# Swapping side chains on a minibinder for an ABM domain-containing protein

The target is a bacterial ABM domain-containing protein.

Target sequence: MLIVHVHVHVKPDAVDAFARASLENARHSREEPGIVRFDVVQQQDDPTRFVLVEIYRTSEDPARHKATAHYATWRDAVEPMMAEPRRSVKYHALSPAPAGWEMAPE

Starting binder sequence: SLSNLSETERIYYNMLYNYLRWKELREARRAAAASSSGSPAAARLYEYSPDDRDDEELLRKLAAEMQ

Predicted complex (target, then binder):
Amino acid sequence: MLIVHVHVHVKPDAVDAFARASLENARHSREEPGIVRFDVVQQQDDPTRFVLVEIYRTSEDPARHKATAHYATWRDAVEPMMAEPRRSVKYHALSPAPAGWEMAPE
Amino acid sequence: SLSNLSETERIYYNMLYNYLRWKELREARRAAAASSSGSPAAARLYEYSPDDRDDEELLRKLAAEMQ
């Protein structure tokens, strides 16, 4: 299991467009068999800042994600929205146990 | 699989195509920013990034699996 946090800082005039593009990408990404979770969170005290919480079953699954049409559509749309380059940080899952990362069926 | 490409090969070529396309677009945007503005912030958006390094590492691993 691989956890990736993507730290995003967008231009002030791109906040709503970024959120919309990212919600659409997350919807498609959660259908990928290699993705355990795909969360979009916005910072409470600075709405220009977001984190994408991406949880992959294996270290090979990020490549599968990056090969999809929905990822390409998202990256094309959001590239001009960035106030600074995105920063991805990779984590190991320490807790909960693996089953605790799975989204509930409903 | 007797389709034209294996799953690994399809992932590799799709990802490579998009990576090379984005690299070319980024280089063009950097050149345009350099000629029309003296702003260092505009140029920094188009520099080689940790995302590019991560993509290159994934592509190398896929290429190794295909050999």

All structures and binding outcomes here are computed predictions, not experimental measurements.

## Candidate 1: Arg26 to Lys, Asp54 to Trp

Binder Arg26 forms a salt bridge with target Glu79, close to the target's like-charged Arg75. Binder Asp54 pairs with target Lys90. How do these swaps compare with the start?

Result: Predicted affinity is far lower, with no reliable binding pose. Replacing a small acid with a bulky ring may be responsible, though neither swap is tested alone.

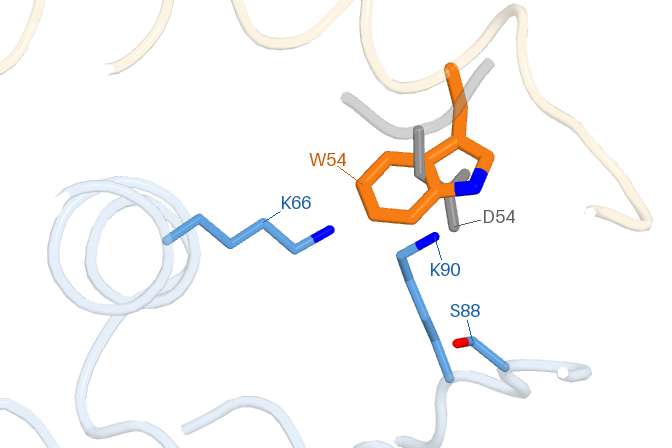
Asp54 to Trp, overlaid on the earlier pose, with the old side chain gray, the new one orange and target Lys66, Ser88 and Lys90 blue. Dashes in these pictures mark polar contacts in a single prediction; the description keeps to bonds found in a majority of the models.

## Candidate 2: Leu58 to Phe, Leu62 to Phe

Binder Leu58 rests against target Pro62 and Ala63, and binder Leu62 grazes that alanine. What do aromatic rings do here?

Result: This candidate scores below the start. Both rings touch Ala63, but contacts with target Tyr71, Asp76 and Arg86 are lost, suggesting that the bulk shifts the binder.

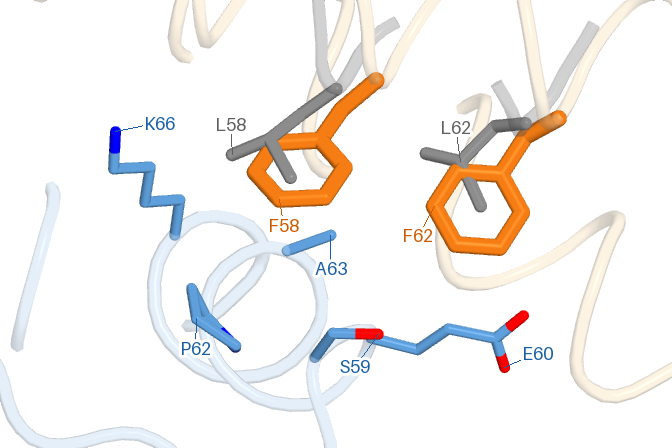
Leu58 to Phe and Leu62 to Phe near target Glu60, Pro62 and Ala63.

## Candidate 3: Trp22 to Lys, Arg29 to Gly, Arg44 to Tyr

Binder Trp22 lies against target Tyr71, Ala72 and Arg75 and hydrogen-bonds to Asp76. Binder Arg29 and Arg44 skim target Glu79 and Pro85, respectively. What follows?

Result: The candidate scores far below the start and cannot be placed confidently. Lysine may repel target Arg75, and glycine may loosen the binder's first helix.

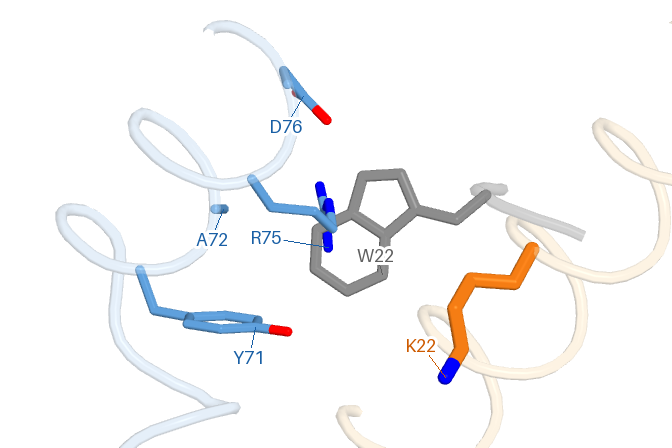
Trp22 to Lys beside target Tyr71, Ala72, Arg75 and Asp76.

## Candidate 4: Ile11 to Val, Met15 to Gln, Asp51 to Leu

Binder Ile11 and Met15 together cover target Ala63, Arg64, Lys66 and Ala67. Binder Asp51 pairs with target Arg86 and hydrogen-bonds to Ser88. How does this set fare?

Result: Predicted affinity is much lower, and the pose is uncertain. Leucine cannot make a salt bridge, which is one plausible cause.

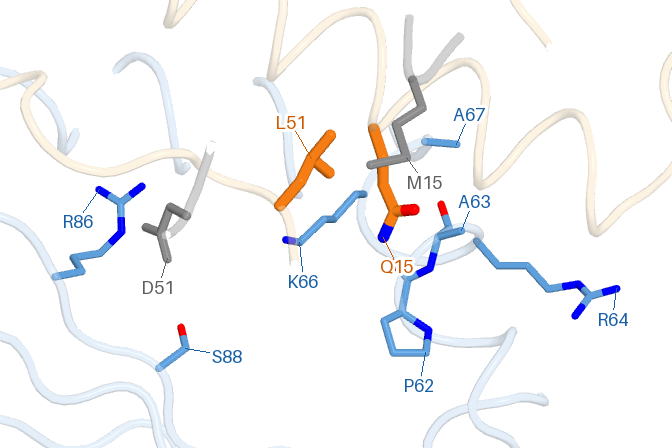
Asp51 to Leu and Met15 to Gln, overlaid on the earlier pose near target Ala63, Lys66 and Arg86.

## Candidate 5: Arg10 to Lys, Trp22 to Ser, Ala43 to Ile

Of these binder residues, only Trp22 has steady contacts, on the target helix around Arg75. What do you expect?

Result: This combination scores far below the start, which remains the running best. No dependable pose emerges to show which swap matters.

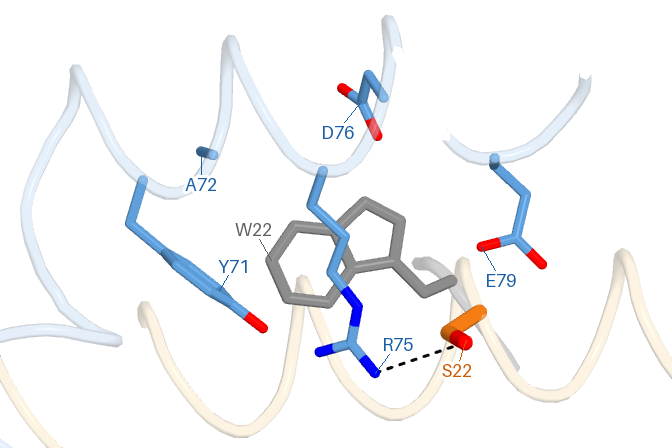
Trp22 to Ser near target Tyr71, Arg75, Asp76 and Glu79.

## Candidate 6: Met15 to Leu, Trp22 to Ser, Glu65 to Lys

Binder Met15 touches target Ala63 and Lys66, binder Trp22 sits against target Arg75 and its neighbors, and binder Glu65 faces the target's like-charged Glu60. Which way does the prediction move?

Result: Predicted affinity is higher, and this becomes the running best. Binder Lys65 pairs with target Glu60, Leu15 touches target Lys66, and Ser22 hydrogen-bonds to target Arg75. Binder Asn18 and Leu25 gain contacts, while Leu45, Asp51 and Asp54 lose some. Turning repulsion into attraction probably helps, although no swap is isolated. Ser22 also appears in candidate 5, so its context seems to matter.

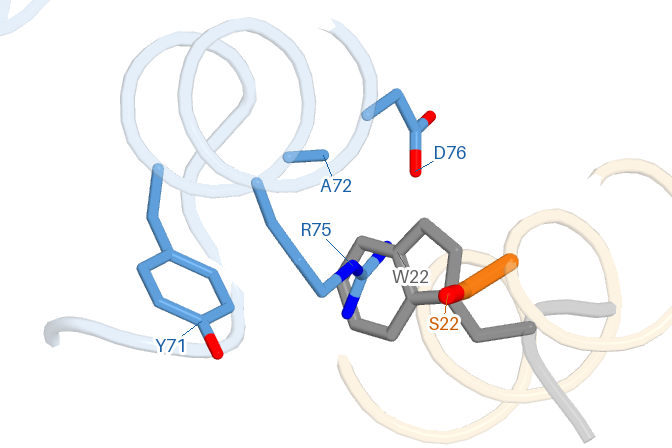
Trp22 to Ser beside target Tyr71, Ala72, Arg75 and Asp76.

## Candidate 7: Glu7 to Asp, Ser22 to Asn, Lys65 to Gly

Binder Glu7, Ser22 and Lys65 make polar contacts with target Arg64, Arg75 and Glu60, respectively. What happens when all three change?

Result: The candidate scores below the running best. Asp7 keeps its partner and Asn22 hydrogen-bonds to target Asp76 and Glu79. However, Gly65 loses target Glu60, and binder Arg29 loses a salt bridge to target Glu79. Those losses may outweigh the new bonds.

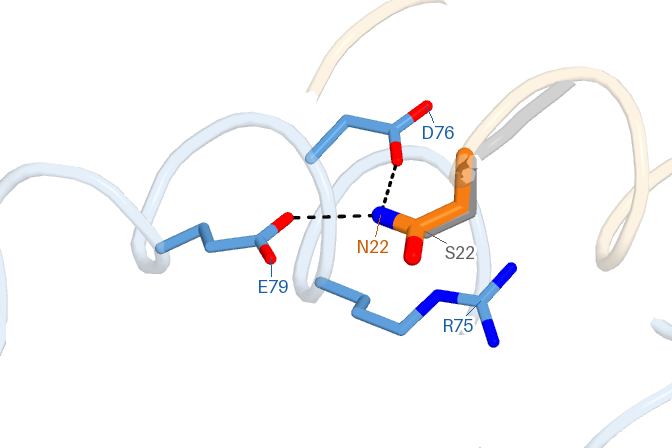
Ser22 to Asn with target Arg75, Asp76 and Glu79.

## Candidate 8: Asn14 to Gly, Pro50 to Glu

Binder Asn14 rests on target Ala67, while binder Pro50 only brushes target Pro85 and Arg86. What is the net effect?

Result: Predicted affinity is about unchanged, so neither swap is kept. Glu50 meets target Arg87 and hydrogen-bonds to the Ser88 backbone, but Gly14 hardly reaches the target and binder Ser22 releases target Arg75. Gains and losses may cancel.

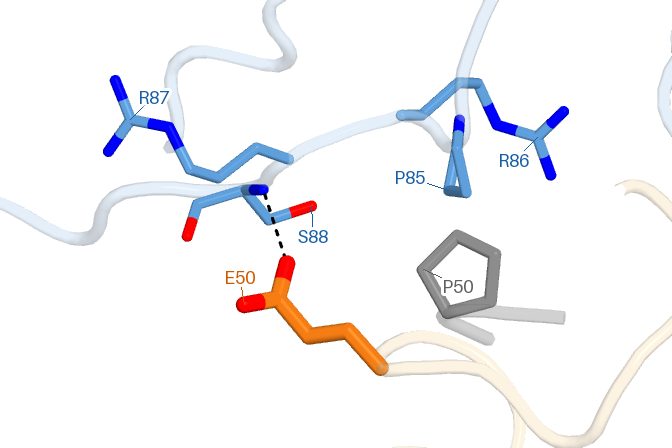
Pro50 to Glu along target Pro85, Arg86, Arg87 and Ser88.

## Candidate 9: Asp54 to Leu, Leu58 to Val, Lys65 to Arg

On the binder's third helix, Asp54 grazes target Lys66, Leu58 contacts target Ala63, and Lys65 pairs with target Glu60. Where does this candidate land?

Result: It scores far below the running best, without a trustworthy pose. Valine's shorter reach and weaker helix preference could contribute, as could removing an acid near target lysines.

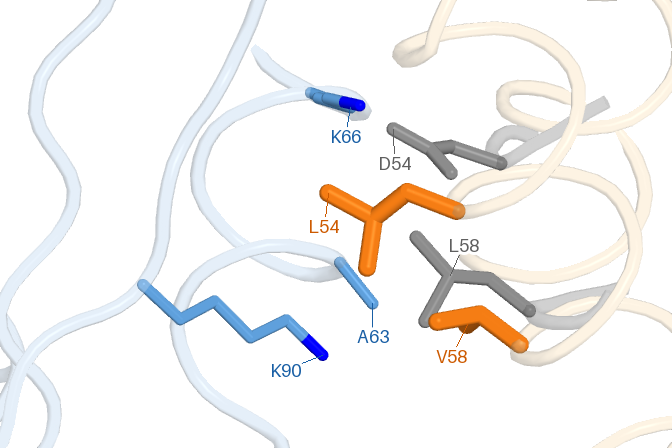
Leu58 to Val and Asp54 to Leu near target Ala63, Lys66 and Lys90.

## Candidate 10: Glu7 to Asp, Ile11 to Thr

Binder Glu7 pairs with target Arg64, and binder Ile11 leans on target Ala63 and Arg64. How do smaller side chains fare?

Result: They score above the running best, and both are carried forward. Each keeps the same partners, so the contacts do not explain the gain.

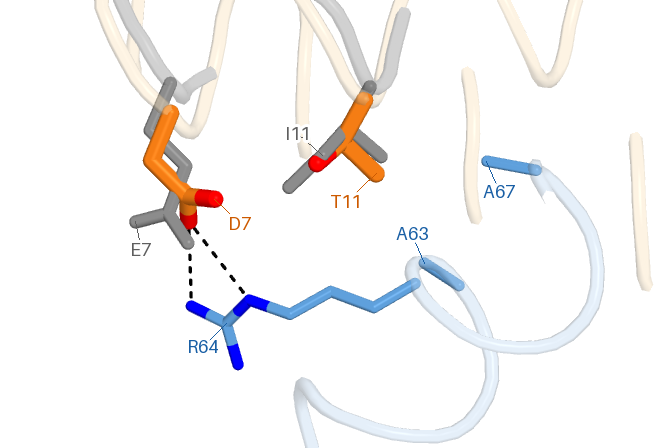
Ile11 to Thr and Glu7 to Asp beside target Ala63, Arg64 and Ala67.

## Candidate 11: Leu25 to Arg, Pro50 to Trp, Asp54 to Tyr

Binder Leu25 lies against target Asp76. Binder Pro50 and Asp54 just reach target Arg86 and Lys66, respectively. How do larger side chains fare?

Result: Predicted affinity is lower. Yet Arg25 pairs with target Asp76, Trp50 covers target Arg87 and Ser88, and Tyr54 meets target Lys66 and Lys90. These added contacts leave the decline unexplained.

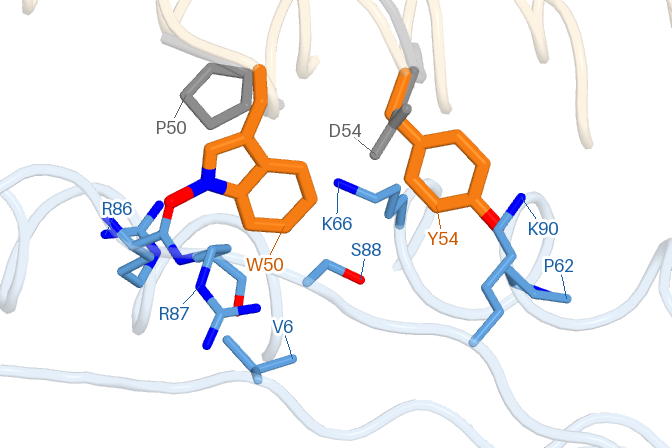
Pro50 to Trp and Asp54 to Tyr near target Lys66, Arg87, Ser88 and Lys90.

## Candidate 12: Arg29 to Lys, Tyr46 to His, Pro50 to Glu

Binder Arg29 hydrogen-bonds to the target's Asp76 backbone, pairs with Glu79 and touches Pro80. Binder Tyr46 also touches the latter two, and Pro50 grazes target Arg86. What is your prediction?

Result: The candidate scores below the running best. Glu50 bonds to the target's Ser88 backbone, but Lys29 and His46 largely disengage, and binder Arg26 loses its salt bridge to target Glu79. Dismantling that cluster is the likely cost.

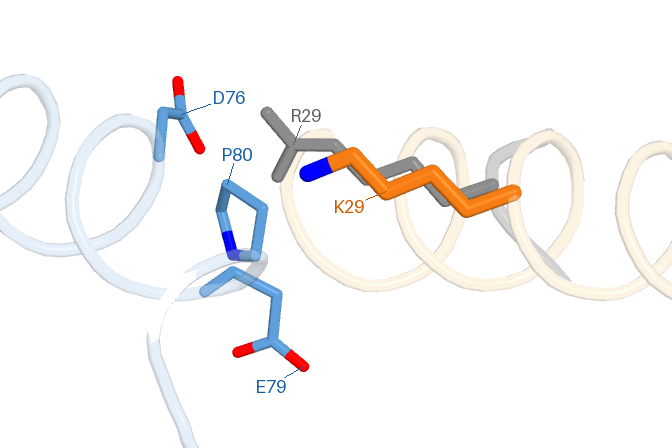
Arg29 to Lys with target Asp76, Glu79 and Pro80.

## Candidate 13: Asn18 to Gln, Ser22 to Tyr

Binder Asn18 hydrogen-bonds to the backbone of target Lys66, Ala67 and Thr68, and binder Ser22 bonds to target Arg75. What does extra length do?

Result: Predicted affinity is far lower, and no convincing complex forms. Glutamine may overshoot the backbone groups. Size alone is a doubtful explanation at position 22, since the start accommodates tryptophan there.

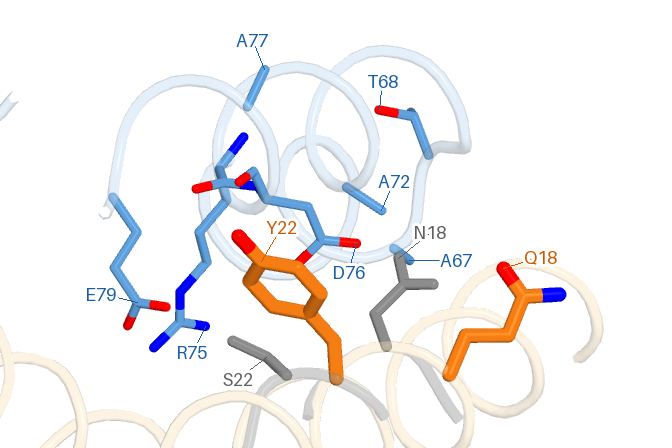
Asn18 to Gln and Ser22 to Tyr, overlaid on the earlier pose near target Ala67, Thr68 and Arg75.

## Candidate 14: Ala33 to Val, Ser37 to Gly, Pro50 to Glu

The binder's helical Ala33 and loop residue Ser37 have no steady partners, and Pro50 skims target Arg86. How does this trio compare?

Result: It scores above the running best and replaces it. Glu50 hydrogen-bonds to the target's Ser88 backbone, while Val33 and Gly37 stay off the interface. The bond may help, but candidates 8 and 12 have it without improving, and the other swaps could act through the fold.

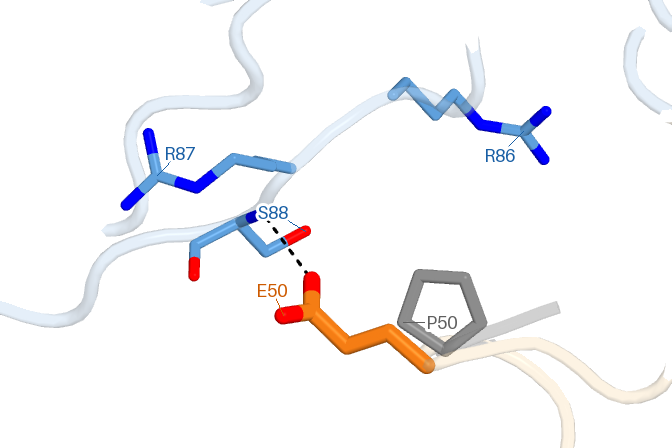
Pro50 to Glu beside target Arg86, Arg87 and Ser88.

## Candidate 15: Arg10 to Lys, Arg53 to Glu, Lys61 to Glu

None of these binder residues steadily touches the target. What, if anything, changes?

Result: Predicted affinity is lower. The new residues also lack steady contacts, but binder Leu45 loses touch with target Met82. The charge reversals may act indirectly, perhaps by unsettling the already acidic third helix.

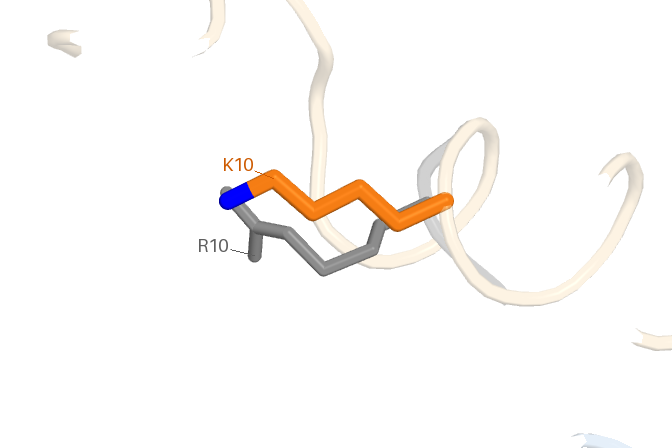
Arg10 to Lys, with no target residue near enough to draw.

## Candidate 16: Leu25 to Val, Arg29 to Lys, Asp51 to Pro

Binder Leu25 touches target Asp76, binder Arg29 engages target Asp76, Glu79 and Pro80, and binder Asp51 pairs with target Arg86. What do these swaps bring?

Result: They score below the running best. Val25 and Lys29 lose steady contact, and Pro51 rests on Arg86 without a salt bridge. As in candidate 12, lysine seems unable to replace arginine's broad, hydrogen-bonding tip.

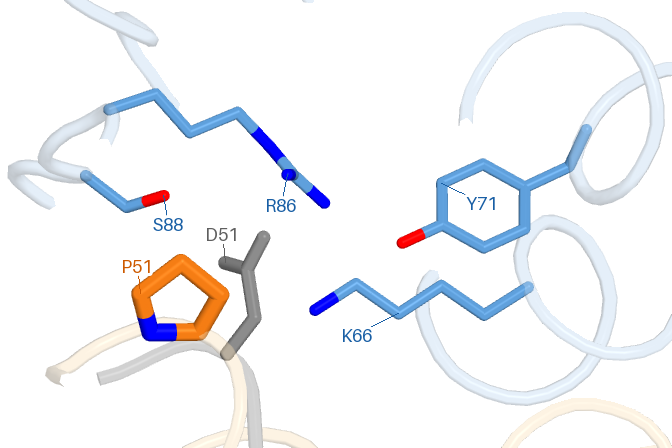
Asp51 to Pro near target Lys66, Tyr71, Arg86 and Ser88.

## Candidate 17: Thr11 to Met, Ser22 to Gln, Glu50 to Phe

Binder Thr11 sits against target Ala63 and Arg64. Binder Ser22 and Glu50 hydrogen-bond to target Arg75 and Ser88, respectively. How does the prediction respond?

Result: Predicted affinity is much lower, with the pose unresolved. Methionine may crowd its site, and a phenylalanine ring cannot replace glutamate's hydrogen bond, but the cause is uncertain.

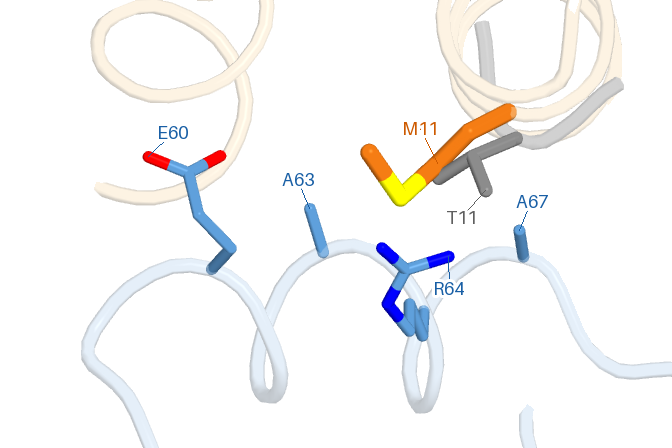
Thr11 to Met near target Glu60, Ala63, Arg64 and Ala67.

## The swaps carried forward

The overall best is candidate 14, which adds its swaps to those of candidates 6 and 10. Its predicted affinity is far higher than the start's, and its interface is modelled with confidence.

Final binder sequence: SLSNLSDTERTYYNLLYNYLRSKELREARRAAVASSGGSPAAARLYEYSEDDRDDEELLRKLAAKMQ

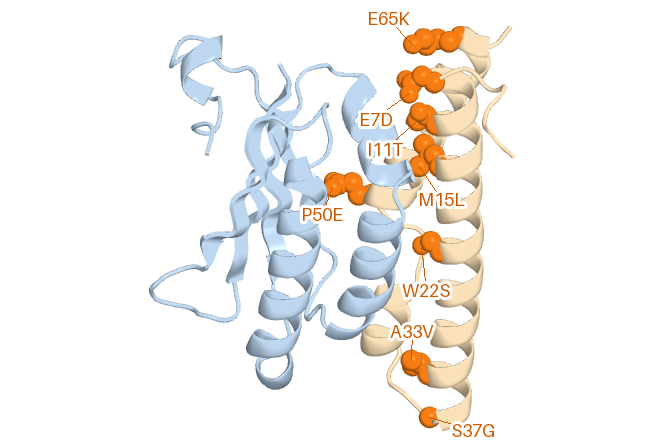
The final complex, with the target pale blue, the binder pale orange and side chains that differ from the start as orange spheres.

## What this target wants from a binder

The predictions favor locally matched charges: binder Asp7, Asp51 and Asp55 opposite target Arg64, Arg86 and Lys66, respectively, binder Lys65 opposite target Glu60, and binder Arg26 and Arg29 around target Glu79.

They also favor compact polar residues at binder positions 18 and 22, with asparagine bonding to the target backbone from Lys66 to Thr68 and serine to target Arg75. Binder Glu50 adds a backbone bond at target Ser88. Modest side chains, binder Thr11, Asn14, Leu15 and Leu58, cover the target helix from Ala63 to Ala67, while binder Leu25, Leu45 and Tyr46 rest on target Asp76, Met82 and Glu79, respectively.

Because swaps come in groups, the warnings are tentative. On the binder, the predictions disfavor replacing Arg29 or Asp51, lengthening Asn18, resizing Leu58, and putting large hydrophobic or aromatic residues at position 54.